Target: the Tail Collar domain protein from Eubacteriales, possibly a single domain of it.

Target sequence: METMLGEIELFPFTFVPRGWLLCNGQLLSIAQNQALYSLLRNSYGGDGRTTFALPNLLGTEPIPNTKFYIAIQGFYPTQG

Starting nanobody (VHH), numbered sequentially rather than by an antibody scheme: EVQLVESGGGLVQAGGSLRLSCVASGITDFIDLAAWYRQPPGNERDWVATIILFSTIYADSVKGRFTVSRDNAKNTLYLQMNSLEPEDTATYYCWDPRRKIWGQGTLVTVSS

Folding the sequences together gives this model.
Amino acid sequence: METMLGEIELFPFTFVPRGWLLCNGQLLSIAQNQALYSLLRNSYGGDGRTTFALPNLLGTEPIPNTKFYIAIQGFYPTQG
Amino acid sequence: EVQLVESGGGLVQAGGSLRLSCVASGITDFIDLAAWYRQPPGNERDWVATIILFSTIYADSVKGRFTVSRDNAKNTLYLQMNSLEPEDTATYYCWDPRRKIWGQGTLVTVSS
Repeated sequence: METMLGEIELFPFTFVPRGWLLCNGQLLSIAQNQALYSLLRNSYGGDGRTTFALPNLLGTEPIPNTKFYIAIQGFYPTQG
Repeated sequence: EVQLVESGGGLVQAGGSLRLSCVASGITDFIDLAAWYRQPPGNERDWVATIILFSTIYADSVKGRFTVSRDNAKNTLYLQMNSLEPEDTATYYCWDPRRKIWGQGTLVTVSS
């Protein structure tokens, strides 16, 4: 497994890889994304009880015709 | 007010290494989303690397040679540059994409 949960990558805007979501500030269910929530909490929005938000990274891309996506599947990163 | 201040630039011989620093003042979340860019003499500003949450993303021209890191206690972003080449000669800037703020830059000159 090469993908780390919560990893962010640039992909062409016409490409949506399996297991990744667009970083557009969308809300996700905490119940369905508990591991990702433990990494992000509600730092980017959501009520922190049933929902949390992904970062909104639209307009920050360093390469034309790309978007930032976040991995919602993958191994859990080590933390201290 | 928010400021980004780069430092660590200088003259270095090809094959050498240099570490740049970018210190942010007036904010505490700079190091969660920040980038390095460089502007070679007479050219446009080029993206070098972005650090975002748990990820670091590099331009192909610097992959394997440059590493971004951070020190949360110092609110500082670092760019470690190894195996430097004359083509790496540029003014290096840190960039806050969220606030649209550039640092003033630090000059790196790589001589052969």

All structures and outcomes here were computed predictions, and none was checked by experiment.

## Candidate 1: L33V, L53S, P97I

Three binder residues were replaced: Leu33 in CDR1, which lay against target Leu57; Leu53 in CDR2, which sat among target Ile8, Leu40 and Tyr44; and Pro97 in CDR3, which touched target Thr60. Versus the starting design, the candidate was predicted to bind worse. It had no reliable placement on the target. Serine probably covered the hydrophobic patch poorly, but the three effects could not be separated.

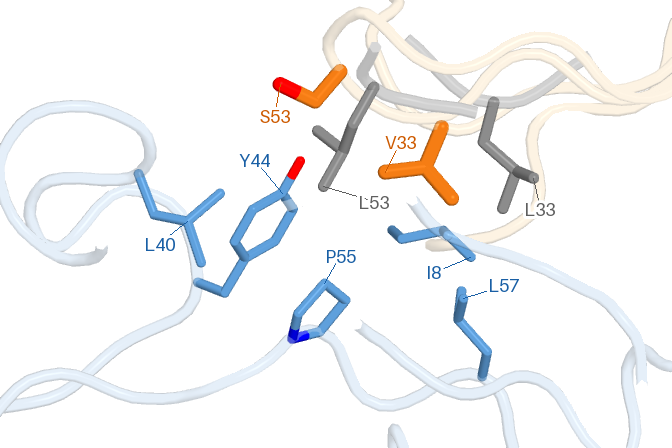
L53S and L33V, with old side chains in gray, new ones in orange, and target Ile8, Leu40, Tyr44 and Leu57 in blue. These views use one predicted model apiece and draw its polar contacts as dashes; some don't hold up in repeat predictions, and the text doesn't count them.

## Candidate 2: L33R

Arginine replaced binder Leu33, the neighbour of target Leu57. The predicted outcome was a loss of affinity. The new contacts were uncertain, but a long, charged side chain was probably a poor partner for a leucine.

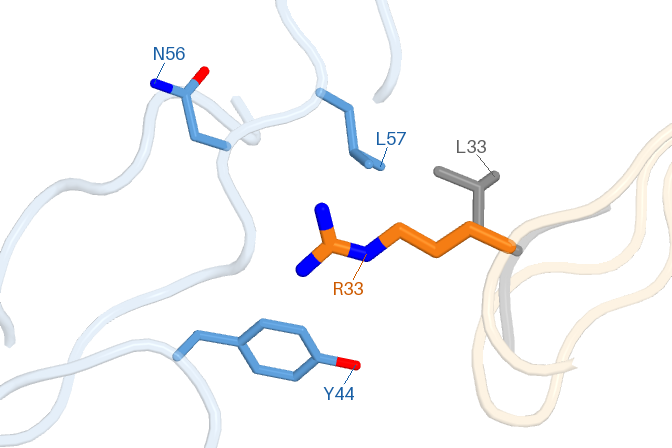
L33R beside target Tyr44, Asn56 and Leu57.

## Candidate 3: S55D

Binder Ser55 in CDR2, which rested on target Ile8 and hydrogen-bonded to its backbone, became aspartate. This variant's modelled binding was far weaker than that of the starting design. No dependable pose emerged. Serine's hydroxyl can donate a hydrogen bond, whereas charged aspartate only accepts them and is costly to bury, and either difference may have mattered.

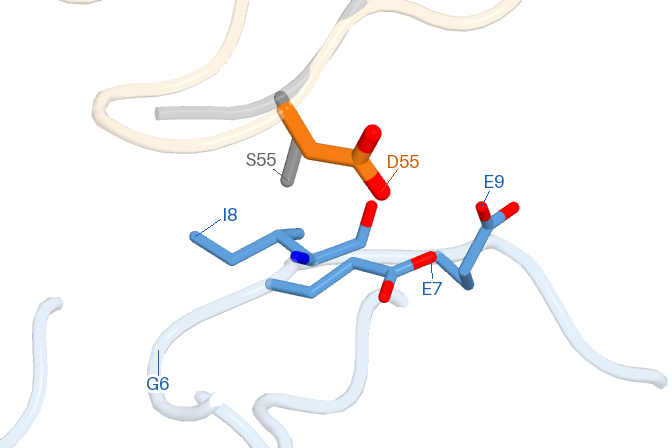
S55D laid onto the earlier design's pose, with target Gly6, Glu7, Ile8 and Glu9.

## Candidate 4: L33W, I57P

Tryptophan replaced binder Leu33 next to target Leu57, and proline replaced binder Ile57, a CDR2 residue touching target Glu9 and Phe68. The pair was a predicted setback for binding. The complex was too uncertain to interpret. Tryptophan may have crowded its site, or proline, which lacks a backbone NH, may have distorted CDR2.

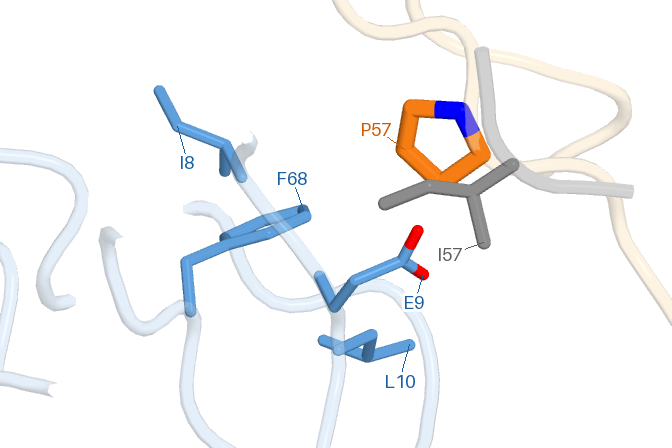
I57P near target Ile8, Glu9, Leu10 and Phe68.

## Candidate 5: L53V, K100Y

Binder Leu53, in contact with target Ile8, Leu40 and Tyr44, was shortened to valine. Lys100 in CDR3, which had no consistent partner, became tyrosine. Against the starting design, the candidate was predicted to bind far worse. It could not be placed with confidence. Valine may have fallen short of the hydrophobic patch, although the tyrosine could also have contributed.

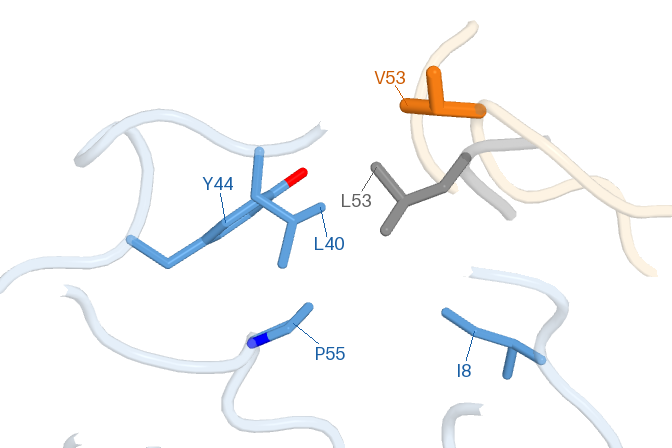
L53V laid onto the earlier design's pose, with target Ile8, Leu40, Tyr44 and Pro55.

## Candidate 6: S55N

Asparagine replaced binder Ser55, the hydrogen-bond partner of the target's Ile8 backbone. The prediction was a loss of affinity. Asn55 still touched target Ile8, but bonded to the backbone of target Gly6 instead. This suggested that being polar was not enough, and that serine's short reach suited the geometry here.

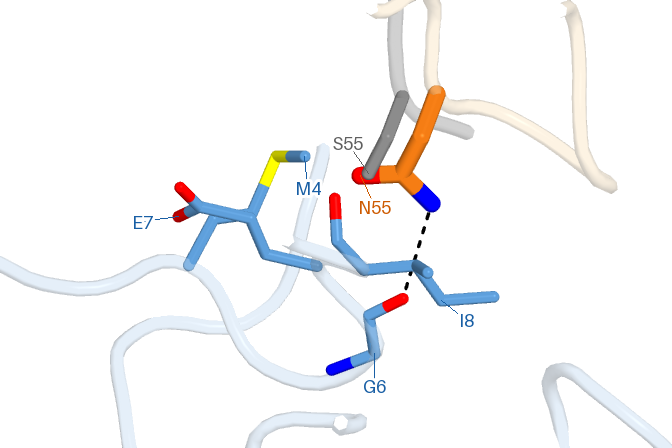
S55N with target Met4, Gly6, Glu7 and Ile8.

## Candidate 7: L33I, S55N, I57R

S55N, at the bond to target Ile8, was combined with isoleucine for binder Leu33, beside target Leu57, and arginine for binder Ile57, beside target Glu9 and Phe68. Computed binding was far weaker than that of the starting design. There was no trustworthy pose. The drop exceeded that for S55N alone, so one or both of the other substitutions probably added to the harm, despite arginine's chance of pairing with target Glu9.

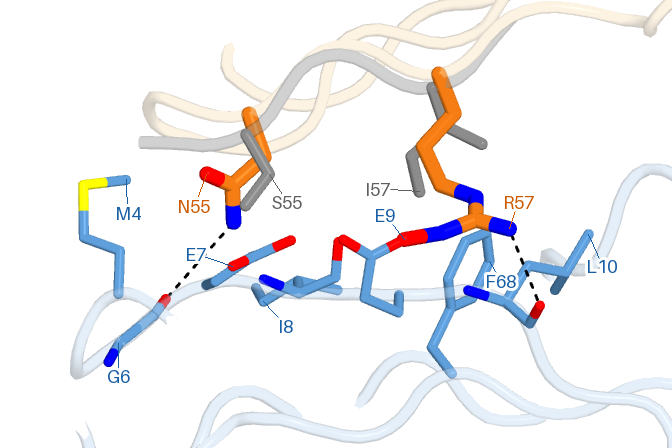
S55N and I57R with target Gly6, Ile8, Glu9, Leu10 and Phe68.

## Candidate 8: I52V, F54I, P97L

In CDR2, Ile52, which touched target Ile8 and Leu57, became valine, and Phe54, which touched target Leu39, became isoleucine. In CDR3, Pro97, next to target Thr60, became leucine. The combination was a predicted winner for binding, and all three substitutions were carried forward in the best design so far.

Val52 met target Ile8 and Phe68, Ile54 lay against target Met4, Gly6, Glu7 and Pro77, and Leu97 spanned target Leu57, Thr60 and Phe68. Binder Leu33, Thr50 and Trp95 gained contacts with target Tyr44, Phe68 and Thr60, respectively, while binder Ile57 lost touch with target Phe68. The reshaped hydrophobic face probably fitted better, though no single substitution could be credited.

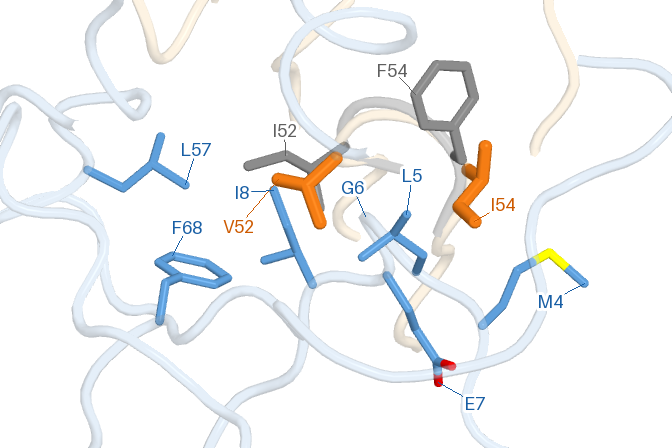
F54I and I52V with target Met4, Gly6, Glu7, Ile8, Leu57 and Phe68.

## Candidate 9: D32L

Binder Asp32 in CDR1, which leaned on target Tyr44 and hydrogen-bonded to it, became leucine. Versus the best design so far, D32L was predicted to bind worse. Leu32 only grazed the tyrosine, and binder Leu97, Arg98 and Lys100 lost their respective contacts with target Leu57, Tyr44 and Thr60. The hydrogen bond, which leucine's side chain cannot make, may have helped seat CDR3 as well.

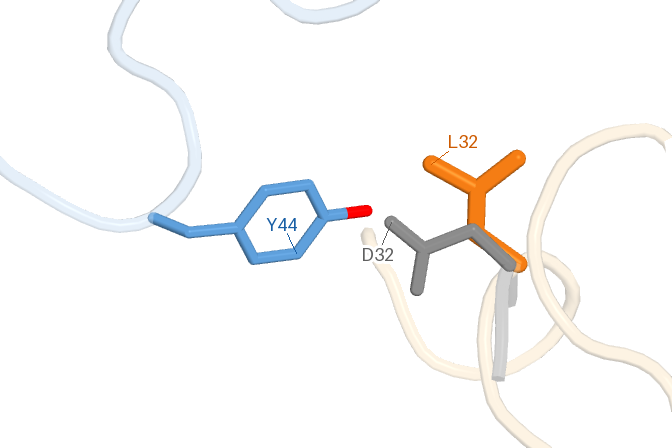
D32L beside target Tyr44.

## Candidate 10: V52Y

Tyrosine replaced binder Val52, which sat against target Ile8 and Phe68. The predicted outcome was a large loss of affinity. The binder's position became uncertain. A site that had accommodated isoleucine and valine probably lacked room for an aromatic ring.

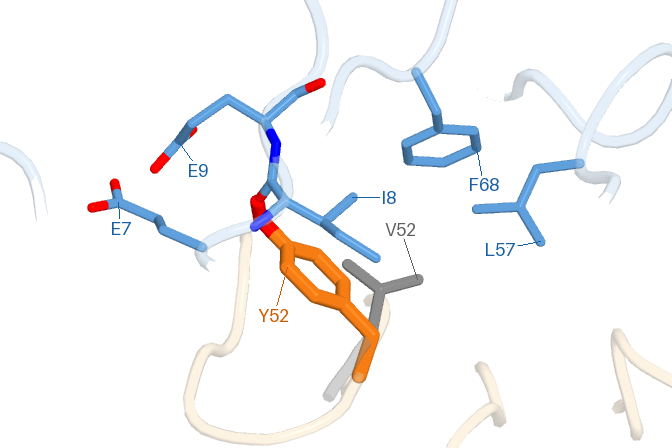
V52Y among target Ile8, Leu57 and Phe68.

## Candidate 11: S55I, W95V

Binder Ser55, bonded to the backbone of target Ile8, became isoleucine, and Trp95 in CDR3, resting on target Thr60, became valine. Modelled binding was far weaker than that of the best design so far. No new contacts could be assigned reliably. Losing the serine hydroxyl was a likely cause, in line with the other substitutions there, but losing tryptophan's broad ring may also have hurt.

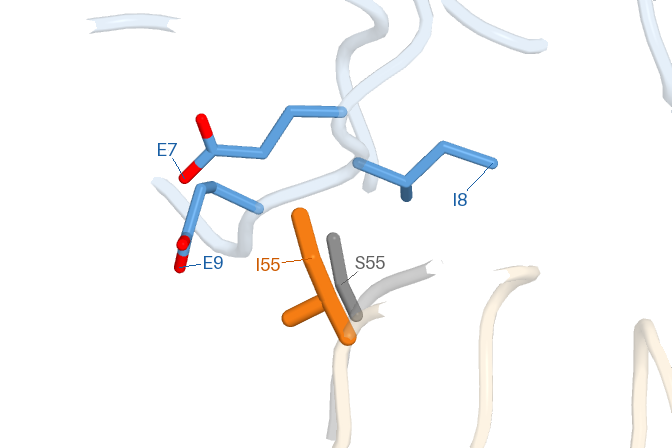
S55I laid onto the earlier design's pose, with target Glu7, Ile8 and Glu9.

## Candidate 12: V52T, I57P, L97F

The substitutions fell on binder Val52, touching target Ile8 and Phe68; binder Ile57, by then touching target Leu10; and binder Leu97, touching target Leu57, Thr60 and Phe68. The set was a heavy predicted setback for binding. It yielded no credible pose. A hydroxyl in a nonpolar site, a proline-constrained backbone and a bulkier ring were all plausible causes.

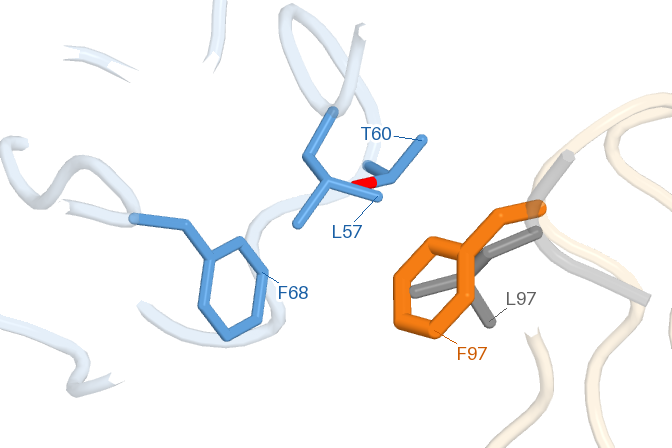
L97F with target Leu57, Thr60 and Phe68.

## Candidate 13: L53Y, R98I, K100D

Binder Leu53, on target Ile8 and Leu40, became tyrosine. In CDR3, isoleucine replaced Arg98, which bonded to the backbone of target Ser43 and lay against target Tyr44, and aspartate replaced Lys100, on target Thr60. Compared with the best design so far, the candidate was expected to bind far worse. Its pose was unresolved. Crowding at position 53, removal of arginine's hydrogen-bond donors or the charge reversal could each have contributed.

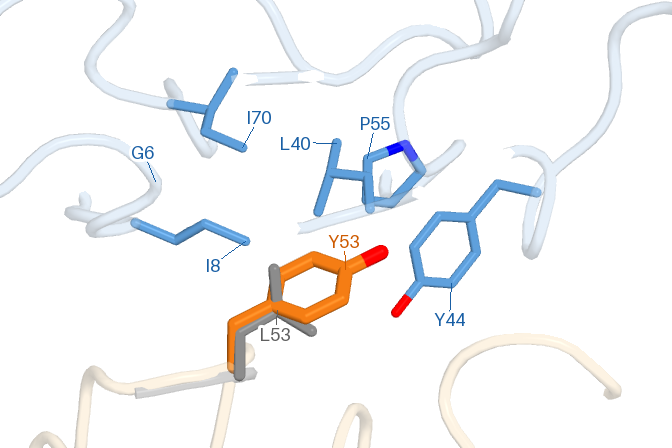
L53Y laid onto the earlier design's pose, with target Ile8, Leu40, Tyr44 and Ile70.

## Candidate 14: T50I, S55V, W95L

Aliphatic side chains replaced binder Thr50, which touched target Phe68; binder Ser55, which bonded to target Ile8; and binder Trp95, which touched target Thr60. The prediction was a steep loss of affinity. No convincing arrangement of the two proteins emerged. The missing serine hydroxyl was again a suspect, although its effect was not isolated.

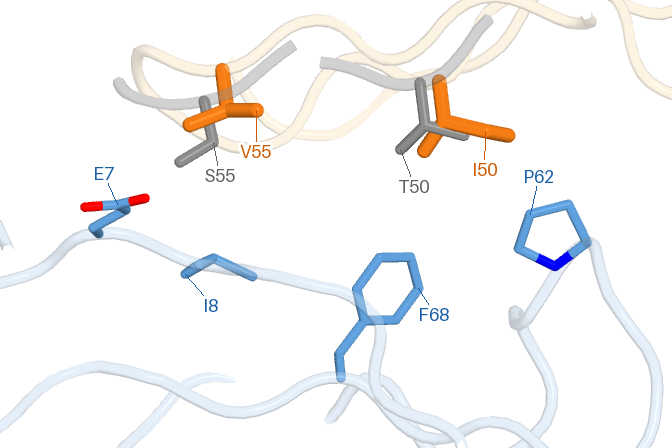
T50I and S55V with target Glu7, Ile8, Pro62 and Phe68.

## Candidate 15: F30N, K100R

Binder Phe30 in CDR1, which had no lasting contact with the target, became asparagine, and binder Lys100, on target Thr60, became arginine. Computed binding was stronger than that of the best design so far, and both substitutions were kept.

Arg100 stayed against target Thr60 and added hydrogen bonds to the backbone of target Asn56 and Leu58. Asn30 found no regular partner, and binder Thr50 lost contact with target Phe68. Arginine's guanidinium group can bridge nearby carbonyls, which offered a plausible explanation, but a contribution from F30N could not be excluded.

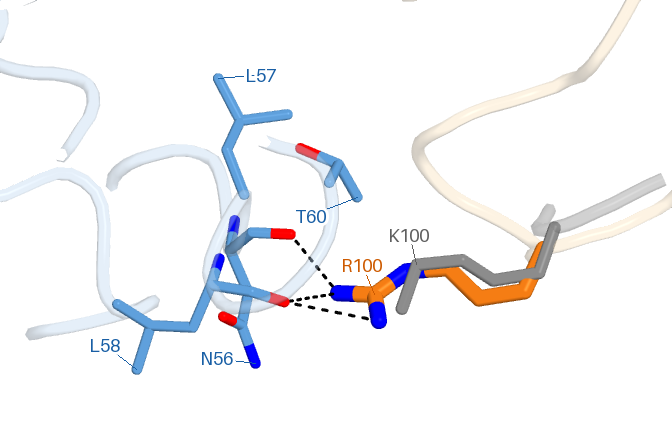
K100R with target Asn56, Leu57, Leu58 and Thr60.

## Candidate 16: I57F

Phenylalanine replaced binder Ile57, which touched target Leu10. I57F was a predicted winner for binding and joined the best design so far. The ring lay across target Ile8, Glu9, Leu10 and Phe68, and binder Val52 gained a contact with target Leu57. The larger, flatter side chain probably covered nonpolar surface that isoleucine had left exposed.

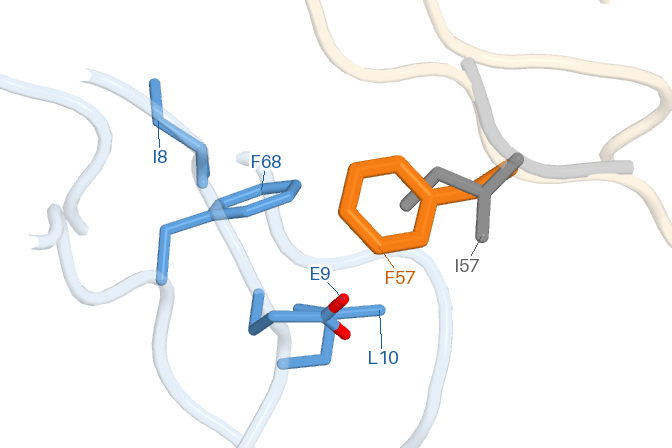
I57F with target Ile8, Glu9, Leu10 and Phe68.

## Candidate 17: R98P

Proline replaced binder Arg98, which bonded to the backbone of target Ser43 and rested on target Tyr44. Versus the best design so far, R98P was predicted to bind worse. Pro98 still touched the tyrosine but made no bond to Ser43. Binder Asp32 lost both its bond and its packing with target Tyr44, and binder Val52 parted from target Leu57. The arginine thus seemed to support a wider network around the tyrosine.

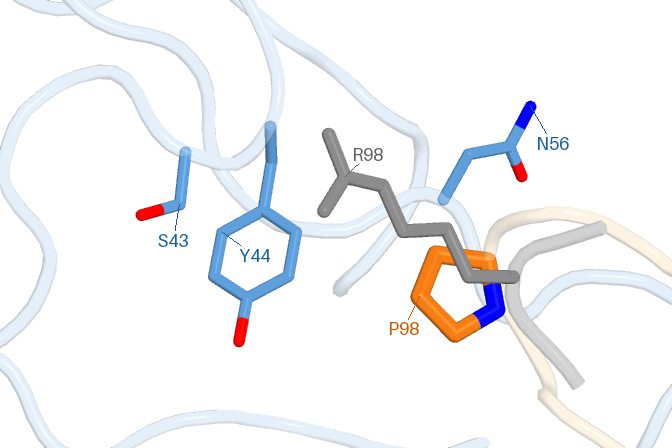
R98P with target Ser43, Tyr44 and Asn56.

## Candidate 18: V52Y, L53F, R100Q

Aromatic residues replaced binder Val52, on target Ile8 and Leu57, and binder Leu53, on target Ile8, Leu40 and Tyr44. Glutamine replaced binder Arg100, which bonded to target Asn56 and Leu58 and touched Thr60. Modelled binding was far weaker than that of the best design so far. The pose was too doubtful to read. V52Y alone had caused a large predicted loss in an earlier design and may have been sufficient here, leaving the other effects unknown.

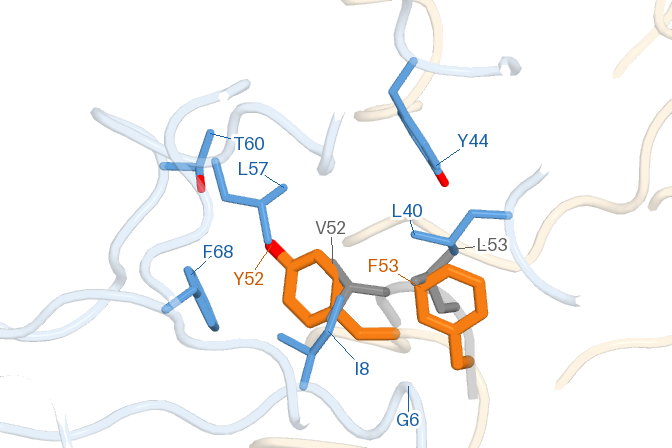
V52Y and L53F with target Ile8, Leu40, Tyr44, Leu57 and Phe68.

## Candidate 19: L97R

Arginine replaced binder Leu97, which lay on target Leu57 and Thr60. L97R was a major predicted setback for binding. Arg97 kept the Thr60 contact and bonded to the backbone of target Asn56, but no longer touched target Leu57. Binder Arg100 lost its bonds to target Asn56 and Leu58, and binder Asp32 stopped packing against target Tyr44, although binder Val52 regained target Phe68. The new arginine appeared to give up hydrophobic packing while competing with Arg100 for the same stretch of backbone.

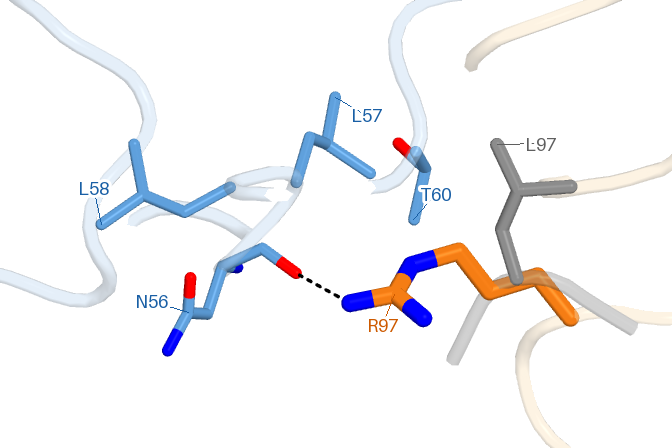
L97R with target Asn56, Leu57, Leu58 and Thr60.

## The final design and what the predictions favored

Candidate 16 was the best overall, carrying F30N, I52V, F54I, I57F, P97L and K100R. It was predicted to bind far better than the starting design, and its interface was modelled with moderate confidence.

Final sequence: EVQLVESGGGLVQAGGSLRLSCVASGITDNIDLAAWYRQPPGNERDWVATIVLISTFYADSVKGRFTVSRDNAKNTLYLQMNSLEPEDTATYYCWDLRRRIWGQGTLVTVSS

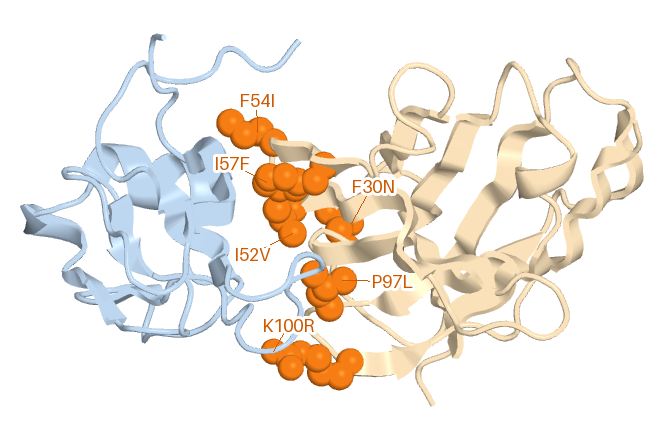
The final complex, with the target in pale blue, the binder in pale orange and the side chains that differ from the start as orange spheres.

The predictions favored a closely fitted hydrophobic face over target Ile8, Leu40, Tyr44, Leu57 and Phe68. Binder Leu33, Val52, Leu53 and Leu97 supplied medium-sized aliphatic side chains, and binder Ile54 extended the face to target Met4, Gly6 and Glu7. An aromatic ring was favored at binder position 57, the only gain traced to a single substitution. Binder Trp47 and Trp95 added contacts with target Pro62 and Thr60.

Around that face, they favored specific hydrogen bonds, mostly to the target's backbone: a small serine at binder position 55 for target Ile8, arginine at 98 for target Ser43, and arginine at 100 for target Asn56 and Leu58. Binder Asp32 provided the polar partner for target Tyr44.

Single substitutions in the binder argued against arginine at 33 or 97, tyrosine at 52, aspartate or asparagine at 55, leucine at 32 and proline at 98. Proline at 57 and replacements of Leu53 or Trp95 appeared only in unfavorable combinations, so the predictions gave weaker grounds for avoiding them.